# Mutations at the interface between an antibody Fv and LptC

The target was the LPS export ABC transporter periplasmic protein LptC from *Aequoribacter fuscus*.

Target sequence: MTRKRIQTIVLCVAAAIAWQFYDDIDMRDAPPELPRDMLQTYLKNSETVRFDTNGQAKDSVGAEEIRYFTGVARGELTNASISRTLTLSESWSASAMRGTVFEDNQTVELQGQVVLNHDSNDIQLTTDRLRLDLVKDIASTDAIVTLAHHGATTQSEGLTADLKQQSFHFTHKVTSVYAPLEP

Starting Fv, numbered sequentially along each chain: VH: EVQLVESGGGLVQPGGSLRLSCAASGFTVRKYQMHWVRQAPGKGLEWVASINPEYDVSSYADSVKGRFTISADTSKNTAYLQMNSLRAEDTAVYYCARVGPYGPPVSEEEREKYRHYWGQGTLVTVSS VL: DIQMTQSPSSLSASVGDRVTITCRASQSKVYELAWYQQKPGKAPKLLIYSATTLQSGVPSRFSGSRSGTDFTLTISSLQPEDFATYYCQQRFLLRSTFGQGTKVEIK

All structures and outcomes described here are predictions from a structural model, plausible but never verified by measurement.

## Round 1: heavy-chain Y55→N and G103→R

Heavy-chain Y55, in CDR-H2, lay against the target's M97, Q111 and G112, and its backbone hydrogen-bonded to R98. Heavy-chain G103, in CDR-H3, only grazed the target's Q124. With asparagine and arginine in their places, predicted binding was much weaker, and the starting design remained the incumbent.

The variant could not be placed reliably on the target. Losing the aromatic ring or crowding a long, charged side chain into a glycine site could each have been responsible.

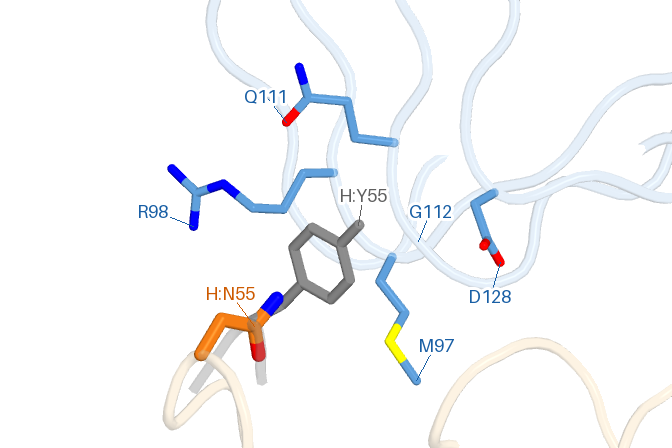
Heavy-chain Y55→N near target M97, R98, Q111, G112 and D128, with the old side chain in gray, the new one in orange and target residues in blue. Only one of the repeated predictions is pictured each time, with dashes for its possible hydrogen bonds; some don't hold up in repeat predictions, and the text doesn't count them.

## Round 2: heavy-chain S59→D

The hydroxyl of heavy-chain S59, in CDR-H2, formed hydrogen bonds with the target's E64 and N79. Replacing it with aspartate brought a large predicted loss, and the mutation was discarded.

No dependable bound arrangement emerged. Serine can donate a hydrogen bond to glutamate, whereas aspartate normally cannot, and its negative charge probably repelled E64.

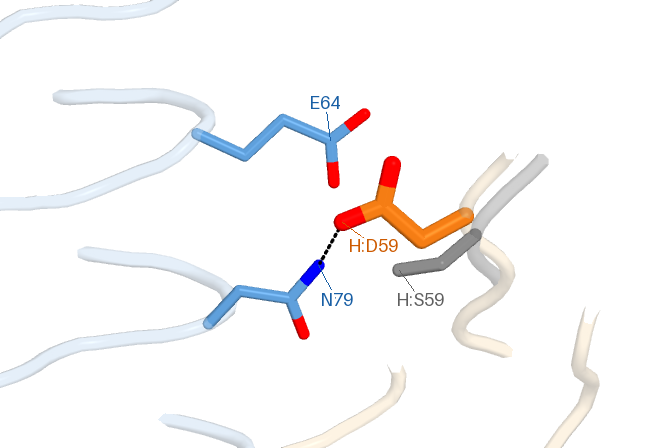
Heavy-chain S59→D beside target E64 and N79.

## Round 3: heavy-chain V57→W

Heavy-chain V57, in the same loop, rested against the target's R98. The tryptophan variant was a far poorer predicted binder and was also set aside.

Its position on the target was uncertain, so no new contacts could be assigned. The broad, rigid indole may have been too much to accommodate between CDR-H2 and the target.

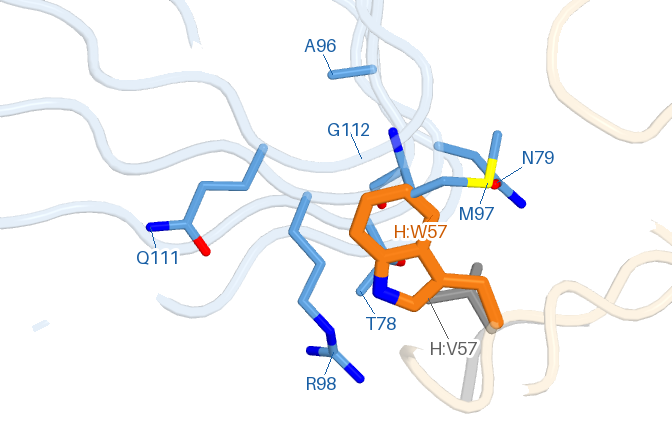
Heavy-chain V57→W, laid onto the earlier design's pose, with target T78, N79, M97, R98 and their neighbours.

## Round 4: heavy-chain V106→I and light-chain Y31→S

Heavy-chain V106, in CDR-H3, touched the target's T153 and Q155. Light-chain Y31, in CDR-L1, hydrogen-bonded to the target's S95 and lay against both S95 and V115. Together the two mutations gave a predicted gain, and this variant became the incumbent.

The longer I106 also reached the target's V177. Light-chain S31 stayed against V115 and made a backbone hydrogen bond to Q124. Elsewhere, light-chain F92 met the target's S95 and heavy-chain Y102 met Q113, while heavy-chain V57 left R98. Either the added hydrophobic reach or the removal of a bulky ring might have helped, and this round alone could not distinguish them.

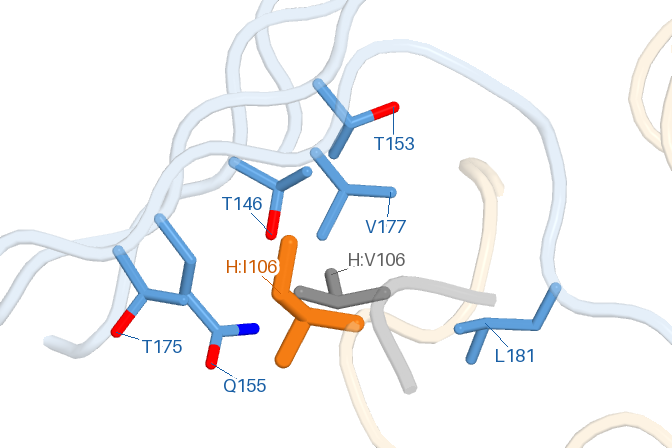
Heavy-chain V106→I among target T146, T153, Q155, T175, V177 and L181.

## Round 5: heavy-chain I106→V

Heavy-chain I106, in contact with the target's T153, Q155 and V177, was returned to valine while light-chain S31 was retained. Predicted binding was essentially unchanged, and the incumbent kept its isoleucine.

Valine touched only Q155, so the further contacts apparently mattered little. Because this variant differed from the start only by light-chain Y31→S, that mutation probably supplied most of the previous gain, perhaps by letting neighbouring loops settle against the target.

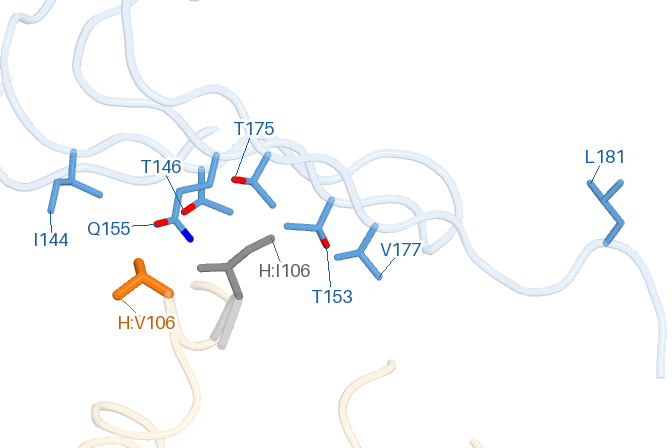
Heavy-chain I106→V with surrounding target residues, including T153, Q155 and V177.

## Round 6: heavy-chain R111→V

Heavy-chain R111, in CDR-H3, lay along the target's L181 and hydrogen-bonded to its backbone. Shortening it to valine made no appreciable difference to predicted binding, and the mutation was not adopted.

Valine made no persistent contact with the target, and heavy-chain I106 lost touch with T153. L181 sits in a loop near the end of the target chain, where mobility and competition from water may make a hydrogen bond worth little.

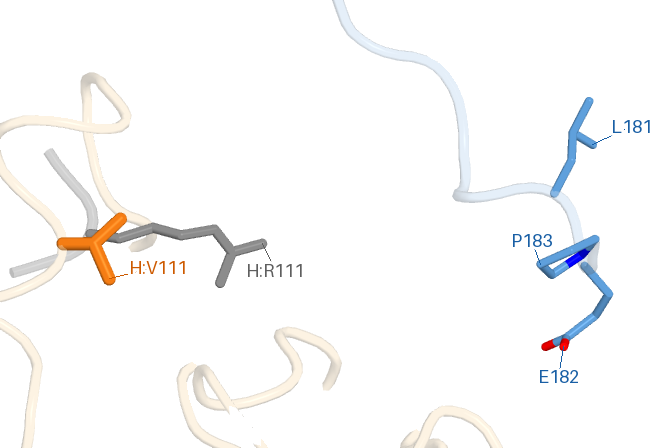
Heavy-chain R111→V beside target L181, E182 and P183.

## Round 7: heavy-chain N52→F

Heavy-chain N52, in CDR-H2, placed its small polar side chain against the target's M97. With phenylalanine there, predicted binding was stronger, and the variant took over as the incumbent.

F52 retained M97 and extended to the target's Q113. An aromatic ring suits the flexible, sulfur-containing side chain of methionine better than an amide does, and it can also cover the face of a glutamine. This packing apparently outweighed the loss of the hydrogen bond from heavy-chain S59 to N79 and of the contact between heavy-chain I106 and T153.

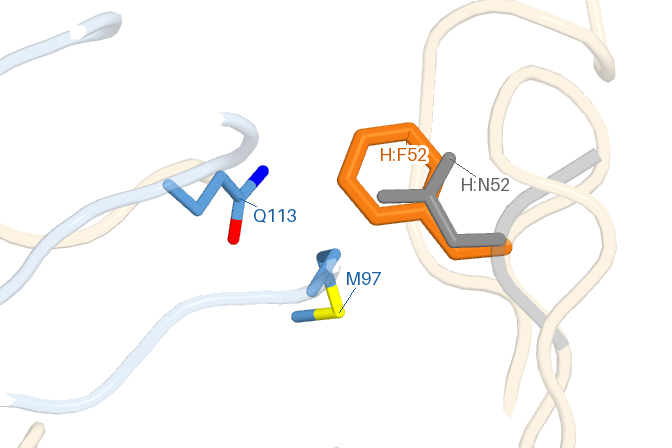
Heavy-chain N52→F beside target M97 and Q113.

## Round 8: heavy-chain Y55→F

In the incumbent, heavy-chain Y55 touched the target's M97 and G112 and retained its backbone hydrogen bond to R98. Removing its hydroxyl produced an equivalent predicted binder, so tyrosine stayed.

F55 preserved these interactions and also lay against R98 and Q111. The useful part of the tyrosine therefore seemed to be its ring.

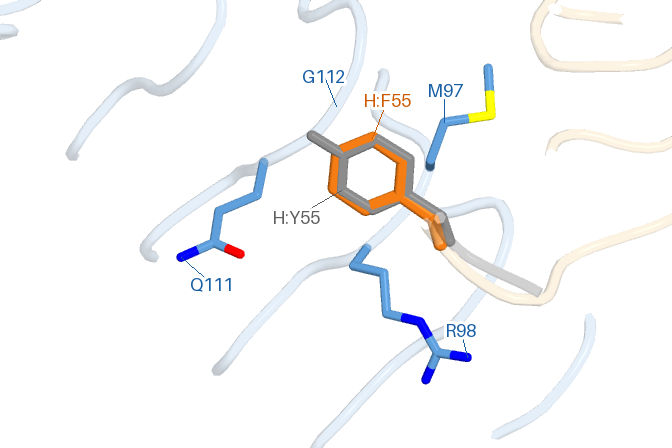
Heavy-chain Y55→F with target M97, R98, Q111 and G112.

## Round 9: light-chain L94→G

Light-chain L94, in CDR-L3, was another residue in contact with the target's M97. Its replacement by glycine resulted in a predicted loss and was not carried forward.

G94 only brushed N79 and M97, and the return of the hydrogen bond between heavy-chain S59 and N79 did not compensate. Deleting the side chain probably left M97 partly uncovered and may have loosened the loop.

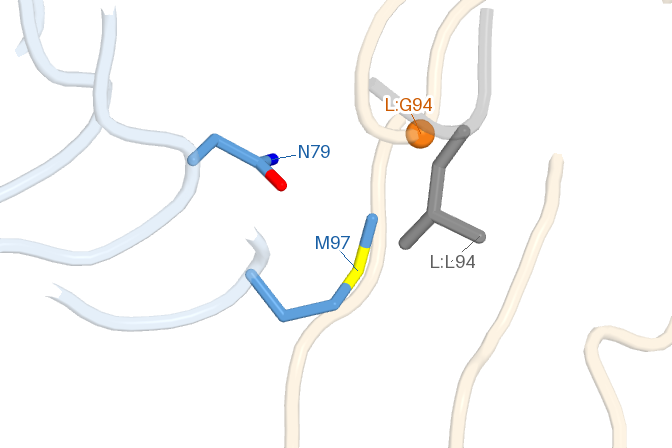
Light-chain L94→G near target N79 and M97.

## Round 10: heavy-chain V57→Y

Heavy-chain V57 now sat against the target's N79 and M97. Tyrosine brought neither a predicted gain nor a loss, and the incumbent stood.

Y57 added a contact with T78 and a hydrogen bond to the backbone of M97. However, heavy-chain Y55 lost its bond to R98, light-chain L93 left A80, and light-chain L94 left M97, so the changes may have cancelled. Bulk was evidently not excluded here. Tryptophan's earlier result could reflect its wider ring or the different design in which it was tried.

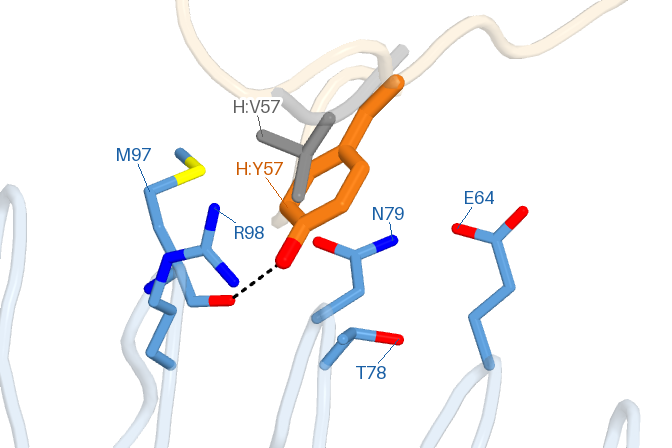
Heavy-chain V57→Y with target E64, T78, N79, M97 and R98.

## Round 11: light-chain K29→R and L94→F

Light-chain K29, in CDR-L1, made only glancing contact with the target's S93 and N117, while light-chain L94 lay against M97. The double mutant was a poorer predicted binder and was rejected.

R29 settled against S93, and F94 touched M97 and Q113. The rest of CDR-L3 rearranged its contacts: light-chain F92 left the target's S95, and light-chain L93 exchanged S95 and A96 for S81 and a backbone hydrogen bond to N79. The larger ring may have displaced the loop, although this pair alone could not assign the loss to either mutation.

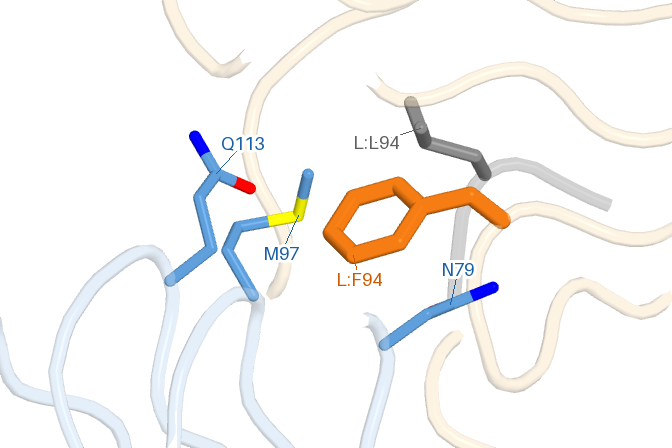
Light-chain L94→F with target N79, M97 and Q113.

## Round 12: heavy-chain Y55→H

Heavy-chain Y55, still against the target's M97 and G112 and bonded through its backbone to R98, was changed to histidine. Predicted binding weakened, and tyrosine was again retained.

H55 kept the backbone bond and touched R98 and G112, but no longer reached M97. Heavy-chain P104 also left the target's T146. Added contacts from heavy-chain Q33 to Q113 and from heavy-chain S59 to E64 and N79 did not make up the difference. Since phenylalanine had been tolerated, the site probably needed a larger, less polar ring to cover the methionine.

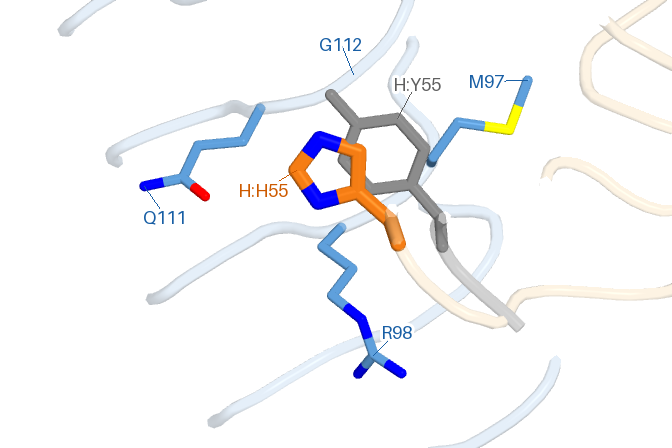
Heavy-chain Y55→H with target M97, R98, Q111 and G112.

## Round 13: light-chain L94→F

Light-chain L94, the CDR-L3 partner of the target's M97, was now changed to phenylalanine on its own. The predicted loss was large, and the incumbent was unchanged.

F94 still touched M97, but light-chain L93 again left A96 in favour of S81 and a backbone hydrogen bond to N79. The ring thus appeared sufficient to shift the loop, though these modest changes did not fully explain the size of the loss. Light-chain K29→R may have softened the effect in round 11. With glycine also disfavoured, position 94 seemed to require an intermediate size.

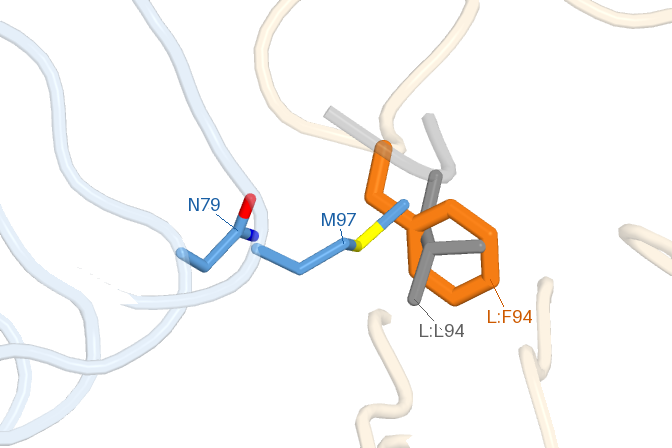
Light-chain L94→F beside target N79 and M97.

## Round 14: heavy-chain I106→F

By this stage, heavy-chain I106 touched only the target's Q155. The phenylalanine variant was about as good a predicted binder, and isoleucine remained.

F106 spread across T153, T154, Q155, T175 and V177, while heavy-chain P104 lost T146. As in round 5, the extent of contact had little bearing on the outcome, suggesting an open strand surface that accepts hydrophobic side chains of varied size.

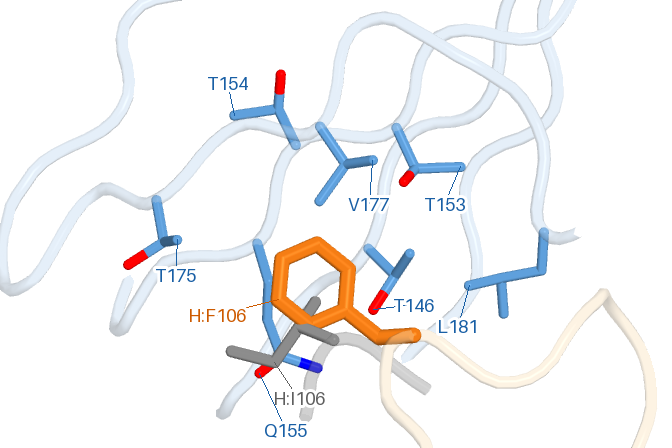
Heavy-chain I106→F with nearby target residues, including T153, T154, Q155, T175 and V177.

## Round 15: heavy-chain Y102→P

Heavy-chain Y102, in CDR-H3, lay against the target's Q113 and V115. Proline yielded a better predicted binder, which became the incumbent.

Despite its smaller size, P102 kept both contacts. Heavy-chain P104 moved from the target's T146 to A148, heavy-chain I106 regained T153, and heavy-chain S59 recovered its bond to N79, while light-chain L93 left A80. Proline restricts backbone rotation and, following heavy-chain P101, may have held the loop in a shape that fitted the target.

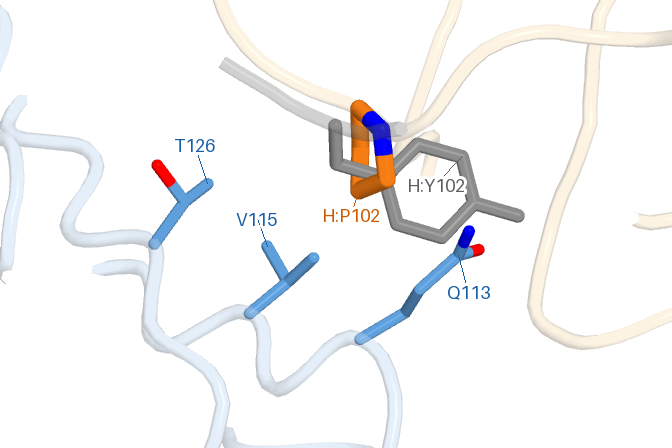
Heavy-chain Y102→P with target Q113, V115 and T126.

## Round 16: light-chain V30→T

Light-chain V30, in CDR-L1, scarcely reached the target's Q124. Predicted binding stayed level with threonine, and the mutation was not kept.

T30 had no lasting contact with the target. Exchanging a methyl group for a hydroxyl of similar size probably mattered little at so peripheral a site.

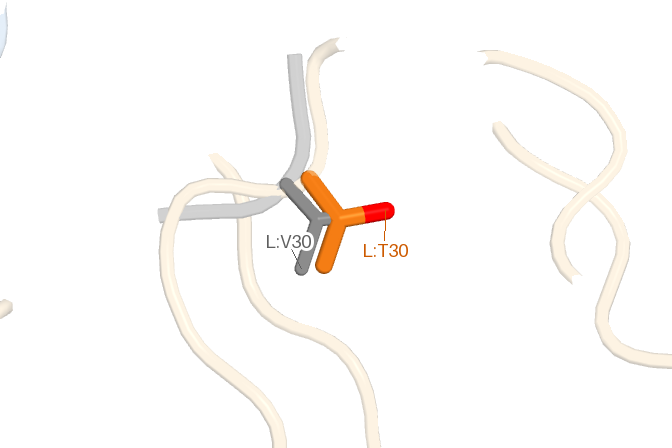
Light-chain V30→T, with no target residue close enough to be drawn.

## The final design

The best design was the incumbent from round 15, carrying heavy-chain N52→F, Y102→P and V106→I together with light-chain Y31→S. It was a far better predicted binder than the starting Fv, and its interface was modelled with confidence.

Final sequence: VH: EVQLVESGGGLVQPGGSLRLSCAASGFTVRKYQMHWVRQAPGKGLEWVASIFPEYDVSSYADSVKGRFTISADTSKNTAYLQMNSLRAEDTAVYYCARVGPPGPPISEEEREKYRHYWGQGTLVTVSS VL: DIQMTQSPSSLSASVGDRVTITCRASQSKVSELAWYQQKPGKAPKLLIYSATTLQSGVPSRFSGSRSGTDFTLTISSLQPEDFATYYCQQRFLLRSTFGQGTKVEIK

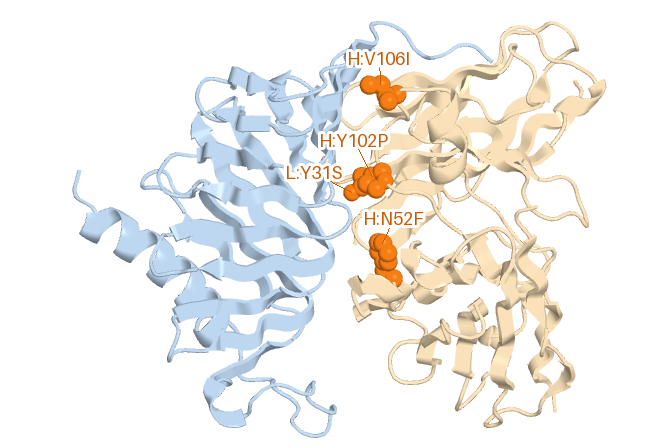
The whole final complex, with the target in pale blue, the binder in pale orange and the side chains that differ from the start as orange spheres.

## What the predictions favor against LptC

The predictions favored close hydrophobic cover of the target's M97 and the nearby Q113. This meant phenylalanine at heavy-chain 52, tyrosine or phenylalanine at heavy-chain 55, and leucine at light-chain 94. Valine sufficed at heavy-chain 57, where tyrosine was also tolerated. Heavy-chain Q33 and light-chain F92 and L93 added contacts in the final model but were never varied.

Near the target's V115, compact residues were preferred: proline at heavy-chain 102 and, by inference, serine at light-chain 31. Near E64 and N79, heavy-chain 59 was best left as a small, neutral hydrogen-bond donor. Heavy-chain 106 accepted valine, isoleucine or phenylalanine, and the substitutions tried at heavy-chain 111 and light-chain 30 had little effect.

The predictions argued against aspartate at heavy-chain 59, tryptophan at heavy-chain 57, histidine at heavy-chain 55, the heavy-chain pairing of N55 with R103, and either glycine or phenylalanine at light-chain 94. Overall, they favored side chains that fitted around M97 without displacing their neighbours over those that simply touched more of the target.